Engineer: The target is the minor capsid protein, with this sequence: MAIGKNFFSRMFGKLNIDRSGPGYSLKVSYEAFGKRLDKAQDALDAQVWQDIQRYMPMDTGTLIAETDTLNKSTRGEVYLYPPDSDYGHYQYEGELYVDPVYGKGAFYDPEYGYWSRPGVKKVPSGKPIFYGRESAEAHWDEAAEKNHAKSWLAVARRAMKGD

The starting minibinder is: SPSPSRLQILFLILLLEEVAAKMKKKGKDPSEPEEAIAAARKEMKENGQASPKTFLDLFELAFLYDLDD

The predicted pose of the binder on its target:
């Protein structure tokens, strides 16, 4: 969880290398570069998580809220869904998972609403999930990157310069 | 040895994609950064994480191209 903090500077920050190009040798320190990357990491993490949320399902908002709580309590990581969430996993993969015996994604009860058999591991159905939110799609980290990578890089570059 | 996080790998990939794009605009061969990006993305897709060696390769390239900037 915390292995990302100051990761760049600690991992390679003390390496000094001589770099040879045509006809010369260049002495280089990774430490200074790693410190610049570490400064940018927090800003990048925050922006990436903010943009990912736009592509996540928002039926009740519970998935986003739980993931947001986790991301704010753990630095150096951006979770895409809670690690123990079967629902989050199924939504992220975009494939409808069904009860292996009854072939249903969920059972419906007029008083309880939707439910699934406790302790039963669902199996993939081969059918896609349809999301109610227009912007939502599977693999929401990849969707966010496709649409926001340029702005993510700009945020990181600004932080690397000390802005 | 600690494993790099998904976002640490993504960050290095974004830096190298910018490098490759600038090289293409200048008519230079972008193969070196593009091959490193492809290997890292493949590892992330197949294994859910990148090896320390892949991280080092990306970091060194990002550093070297930053010097040329």
């Amino acid at each position: 969880m915390a292995i990302g903090k100051n990761f760049f500077s600690r991992m390679f920050g003390k390496l000094n290398i001589d770099r040879s190009g045509p006809g010369y040798s260049l002495k280089v320190s990774y430490e200074a570069f790693g410190k610049r990357l570490d400064k940018a990491q927090d800003a990048l993490d925050a922006q990436v998580w903010q943009d990912i949320q736009r592509y996540m399902p928002m039926d009740t908002g519970t998935l986003i809220a739980e993931t947001d709580t986790l991301n704010k309590s753990t630095r150096g990581e951006v979770y895409l869904y809670p690690p123990d969430s079967d629902y989050g996993h199924y939504q992220y993969e975009g494939e409808l998972y069904v009860d292996p015996v009854y072939g249903k994604g969920a059972f419906y009860d007029p008083e309880y609403g939707y439910w699934s058999r406790p302790g039963v591991k669902k199996v993939p159905s081969g059918k896609p999930i349809f999301y109610g939110r227009e912007s939502a799609e599977a693999h929401w980290d990849e969707a966010a990157e496709k649409n926001h990578a340029k702005s993510w890089l700009a945020v990181a570059r600004r932080a690397m310069k000390g802005d | 040895s600690p494993s790099p996080s998904r976002l640490q790998i993504l960050f290095l990939i974004l830096l190298l994609e910018e490098v490759a794009a600038k090289m293409k605009k200048k008519g230079k061969d972008p193969s070196e950064p593009e091959e490193a990006i492809a290997a890292a993305r493949k590892e992330m897709k197949e294994n859910g994480q990148a090896s320390p060696k892949t991280f080092l390769d990306l970091f060194e390239l990002a550093f070297l191209y930053d010097l040329d900037d």

Analyst: All structures and effects on binding here are computed predictions, presumably reasonable but not measured.

Engineer: Binder L15 grazes target L37, L153, R157 and M160. Predict the outcome of L15D on complex formation.

Analyst: Complex formation is predicted to be strongly disfavoured. No reliable pose emerges, probably because a charged carboxylate is costly to bury among mostly nonpolar neighbours.

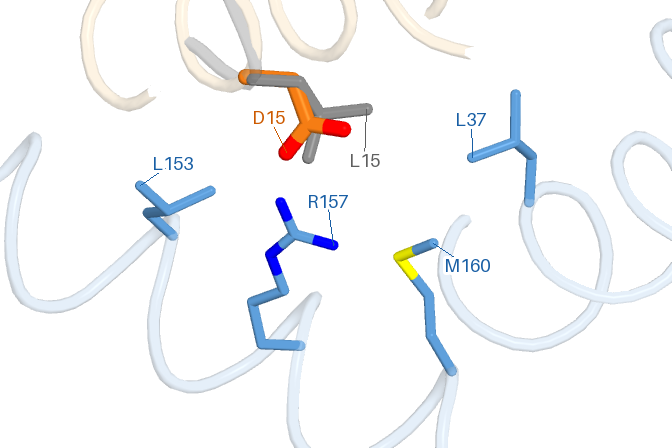
L15D laid onto the earlier pose near target L37, L153, R157 and M160, with the old side chain gray, the new one orange and target residues blue. Dashes in these pictures mark polar contacts in a single prediction; only those that persist from model to model count as bonds in the text.

Engineer: Does L15I, at the same lightly touching position, improve affinity?

Analyst: No, predicted affinity is about steady, so leucine stays. Isoleucine still brushes target L37, L153 and R157, suggesting that nonpolar character matters more here than exact shape.

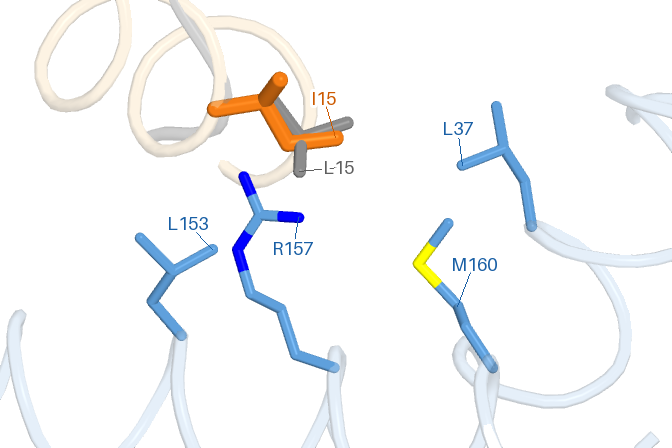
L15I beside target L37, L153, R157 and M160.

Engineer: Binder R41 forms a salt bridge with target E145. How would R41N change the interaction?

Analyst: It would be expected to weaken it. Asparagine, short and neutral, finds no lasting contact. Binder R6 takes up E145, but binder L14 loses target W152 and binder K22 approaches the like-charged target R157, which may add to the cost.

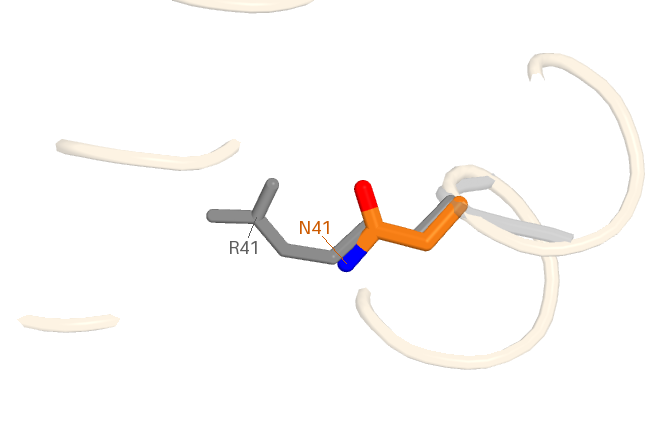
R41N with the old binder laid onto the new pose and no target residue close enough to draw.

Engineer: Binder L14 rests against target W152. What does L14R do to complex formation?

Analyst: It is predicted to be heavily disfavoured, with no dependable pose. The surface around the tryptophan probably suits a compact hydrophobic group better than a long, charged one.

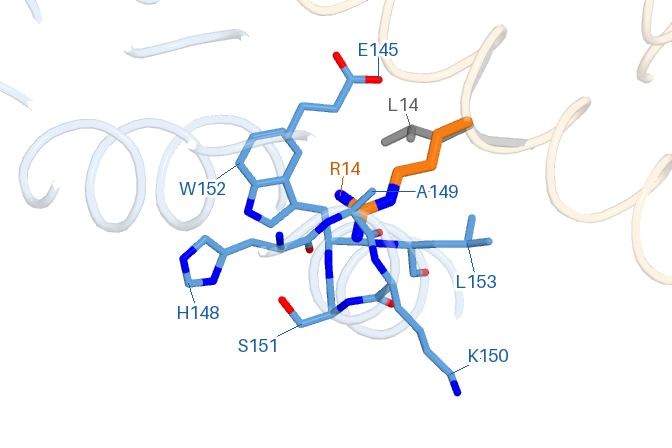
L14R laid onto the earlier pose near target E145, A149, W152 and L153.

Engineer: Binder L7 lies against target D45, V48 and V78. Is affinity better with L7E?

Analyst: No, predicted affinity drops sharply, and the binder cannot be placed with confidence. Glutamate would likely repel D45 while bringing a charge up against the valines.

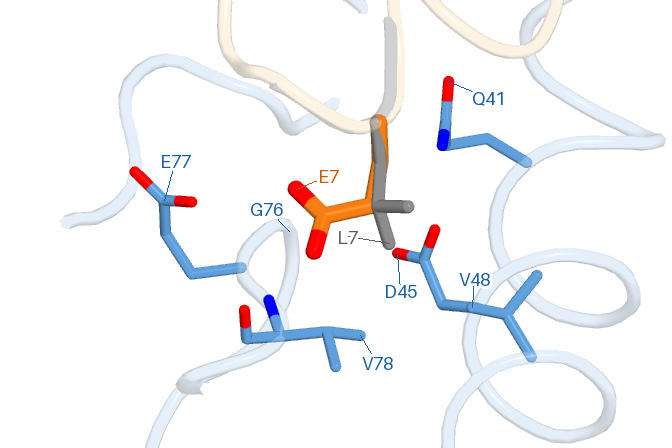
L7E laid onto the earlier pose near target D45, V48, E77 and V78.

Engineer: Binder D66 touches target F33 and forms salt bridges with target R36 and R157. How would D66E affect the interaction?

Analyst: It would strengthen it in the prediction, and this variant becomes the baseline. Glutamate keeps the same partners, so the contacts don't explain the gain. Its extra methylene may let it reach the arginines more comfortably.

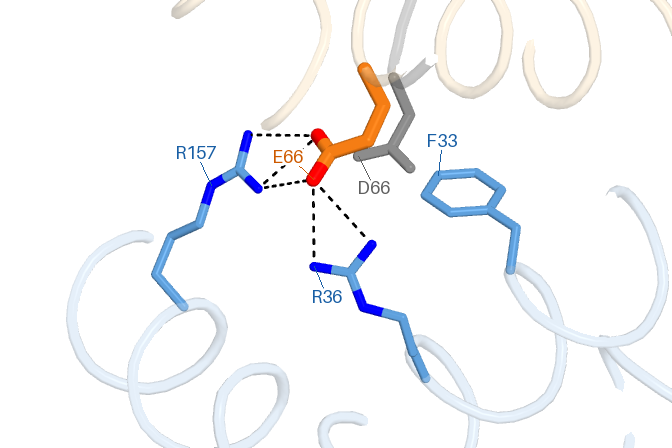
D66E beside target F33, R36 and R157.

Engineer: Back to binder R41 and its bridge to target E145. Predict the effect of R41K on complex formation.

Analyst: Formation is predicted to be much less favourable. Lysine keeps the charge but holds no steady contact, and binder L14 again loses target W152. Since asparagine also loses the bridge, arginine's reach and forked guanidinium group seem to matter.

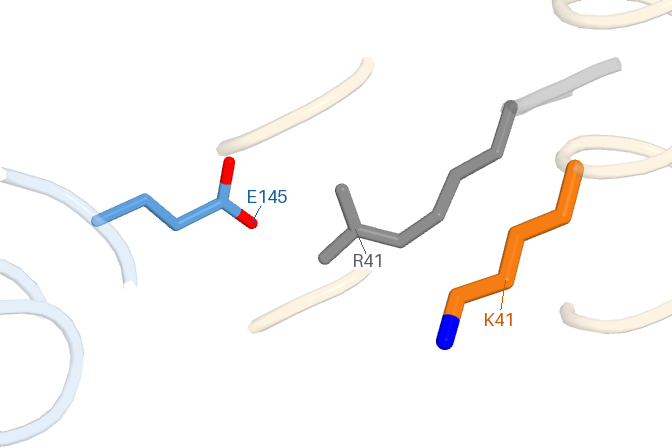
R41K beside target E145.

Engineer: Does L7H improve affinity, replacing the binder leucine against target D45, V48 and V78?

Analyst: No, modelled affinity falls steeply. Histidine keeps the valines but loses D45, and binder L14 comes off target W152. The rigid ring may fit poorly enough to disturb the binder's first helix.

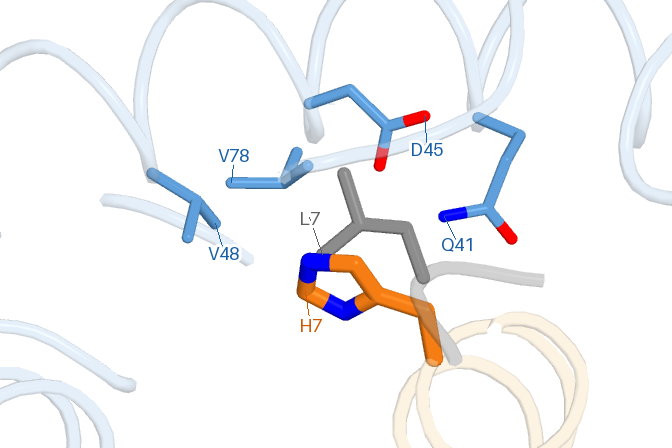
L7H beside target Q41, D45, V48 and V78.

Engineer: How would L7Q, replacing that same leucine, change the interaction?

Analyst: It is predicted to strengthen it, so L7Q joins D66E in the baseline. Glutamine gives up target V48, stays against V78 and hydrogen bonds to D45. A flexible, neutral donor plausibly suits this acidic neighbour. Nearby, binder R6 gains target L80 and binder L14 gains target A149.

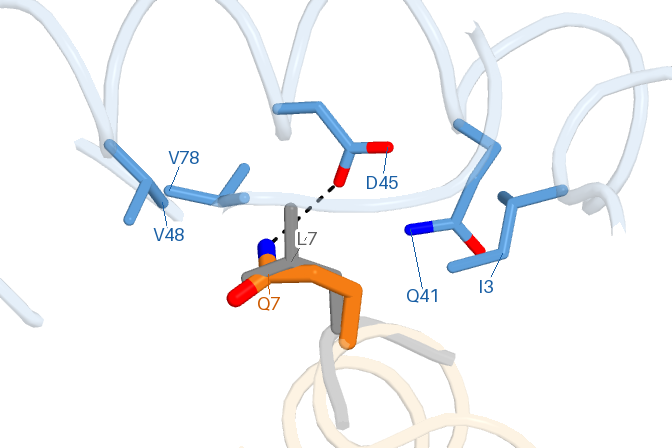
L7Q beside target Q41, D45, V48 and V78.

Engineer: Binder F59, on the third helix, nestles among target F8, F12, Y30, F33, G34 and L37. What is the outcome of F59L for complex formation?

Analyst: It is predicted to be strongly disfavoured, and no trustworthy pose remains. Leucine is hydrophobic too, but probably cannot fill this aromatic pocket or replace the ring-to-ring contacts.

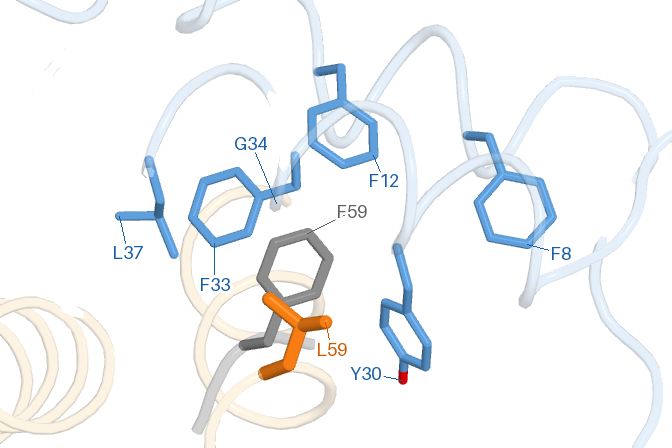
F59L among target F8, F12, Y30, F33, G34 and L37.

Engineer: One turn along, binder F63 meets target L26, S29, Y30 and F33. Does F63A raise affinity?

Analyst: No, computed affinity drops a long way. Alanine still touches Y30 and F33 but no longer reaches L26 or S29, likely leaving much of this patch uncovered.

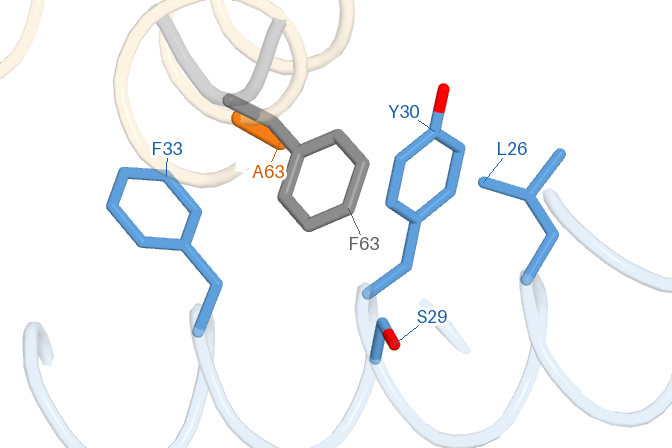
F63A beside target L26, S29, Y30 and F33.

Engineer: Binder Q7 hydrogen bonds to target D45 and touches target V78. What would Q7I do to the interaction?

Analyst: It would be expected to weaken it greatly. Isoleucine contacts target L44, V48 and V78, but the bond to D45 goes, as does binder R6's bond to the V78 backbone. Added nonpolar contact apparently cannot repay those losses, even with a new hydrogen bond from binder Q8 to target Q41.

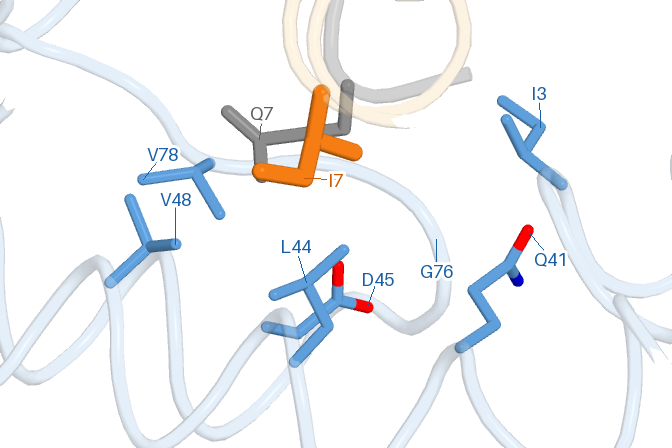
Q7I beside target L44, D45, V48 and V78.

Engineer: Binder E60 forms a salt bridge with target R19 and leans on target Y30. Predict how E60P affects complex formation.

Analyst: Formation is predicted to be far less favourable, with no convincing pose. Proline removes the charge and probably distorts the helix carrying binder F59 and F63. This swap cannot separate the two effects.

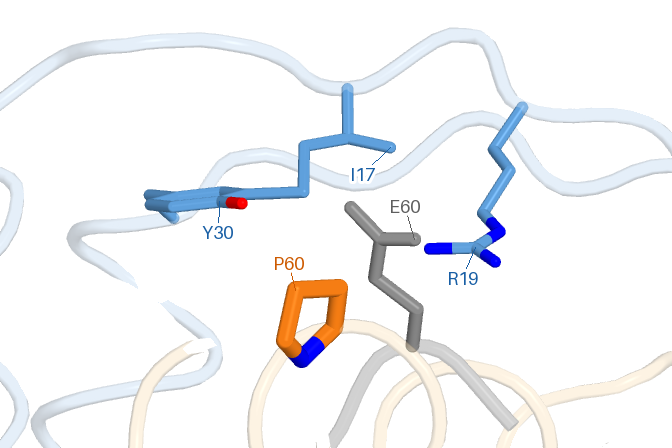
E60P beside target I17, R19 and Y30.

Engineer: Binder Q8 sits against target F7 and F8. Does Q8M improve affinity?

Analyst: No, predicted affinity is much lower. Methionine contacts target L37 and Q41 instead, and the pose shifts, with binder P4 losing target F7 and binder R6 losing target V78 and L80. The more hydrophobic side chain may draw the helix out of position.

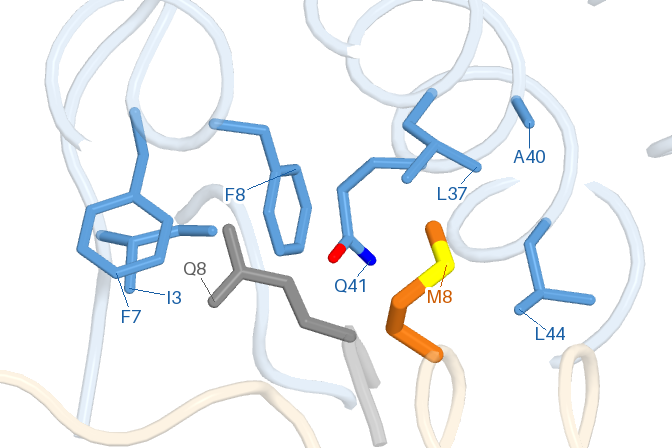
Q8M beside target F7, F8, L37 and Q41.

Engineer: Binder F11 contacts target L37, A40, Q41, L44, A156 and M160. How would F11L change the interaction?

Analyst: It would strengthen the modelled interaction, and F11L enters the baseline. Leucine gives up A156 and M160, keeps the rest and adds target F8. New hydrogen bonds link binder Q7's backbone to target Q41, and binder Q8 to the backbone of target G76. The smaller side chain may let the helix settle better.

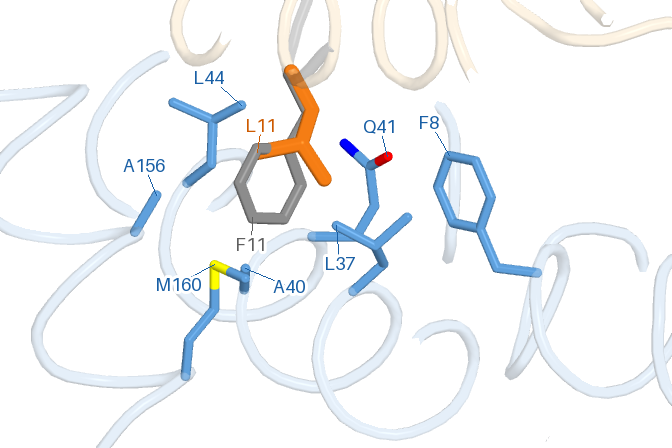
F11L among target F8, L37, A40, Q41, L44, A156 and M160.

Engineer: Binder P2, in the N-terminal loop, touches target F7. Predict the outcome of P2L on complex formation.

Analyst: It is predicted to leave formation essentially unaffected, so proline stays. Leucine adds target R10 and M11 to F7, but contacts from a presumably mobile end may be worth little.

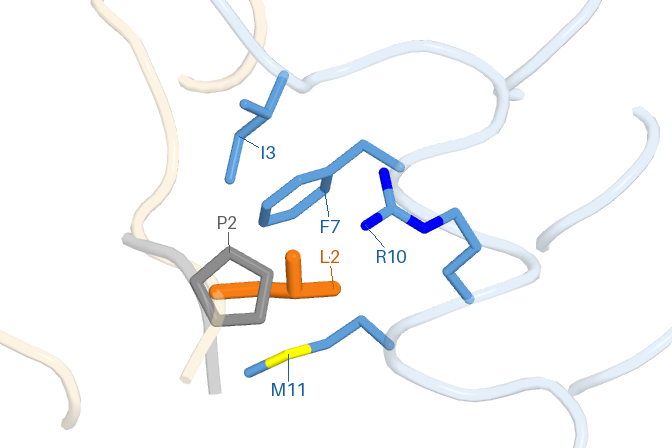
P2L beside target F7, R10 and M11.

Engineer: Binder E18 touches target L153 and forms a salt bridge with target R157. Is affinity higher with E18Y?

Analyst: No, predicted affinity holds about level, and glutamate stays. Tyrosine lies against both residues and hydrogen bonds to R157, which trades its bridge with binder E66 for one with binder D69. The gains and losses probably cancel.

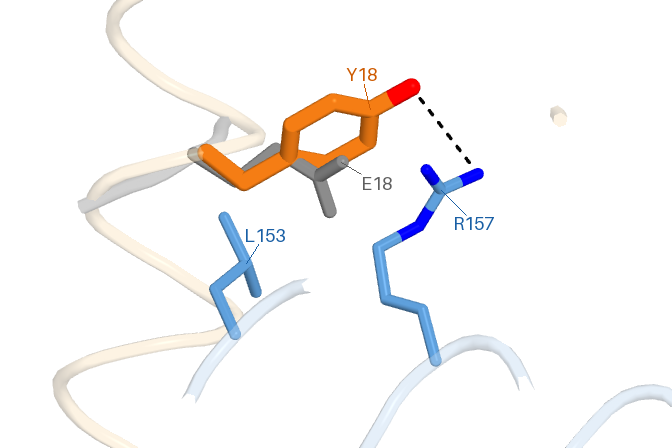
E18Y beside target L153 and R157.

Engineer: Which design is best overall?

Analyst: L7Q/F11L/D66E, which has a confidently modelled interface and is predicted to bind far better than the start. Its sequence is: SPSPSRQQILLLILLLEEVAAKMKKKGKDPSEPEEAIAAARKEMKENGQASPKTFLDLFELAFLYELDD

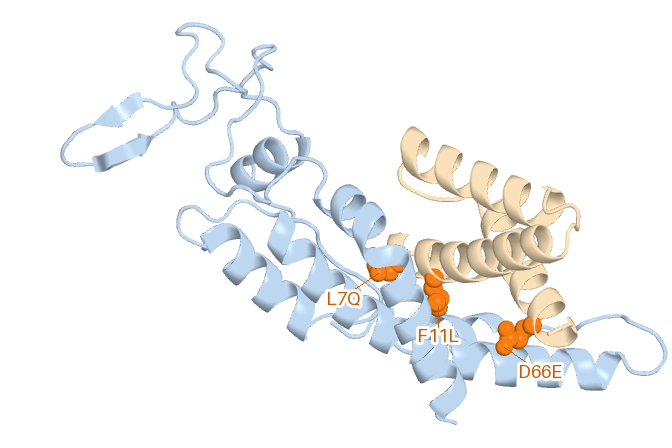
The whole final complex, with the target pale blue, the binder pale orange and the L7Q/F11L/D66E side chains as orange spheres.

Engineer: What does this target want from a binder?

Analyst: The predictions favour hydrophobic side chains sized to their sites. On the binder's third helix, that means large rings at 59 and 63 against target Y30 and F33. On the first helix, it means leucine at 11 near target L37 and L44, leucine at 14 against target W152, and leucine or isoleucine at 15.

Around that core they favour specific polar partners: binder Q7 for target D45, binder Q8 for the target G76 backbone, binder R41 for target E145, and binder E66 for target R36 and R157. Binder positions 2 and 18 tolerate the swaps tried, without clear gain.

The predictions argue against putting an acid at binder position 7 or 15, histidine or isoleucine at 7, methionine at 8, arginine at 14 or proline at 60. They also disfavour shrinking the rings at 59 and 63, or replacing R41, even with a lysine of the same charge.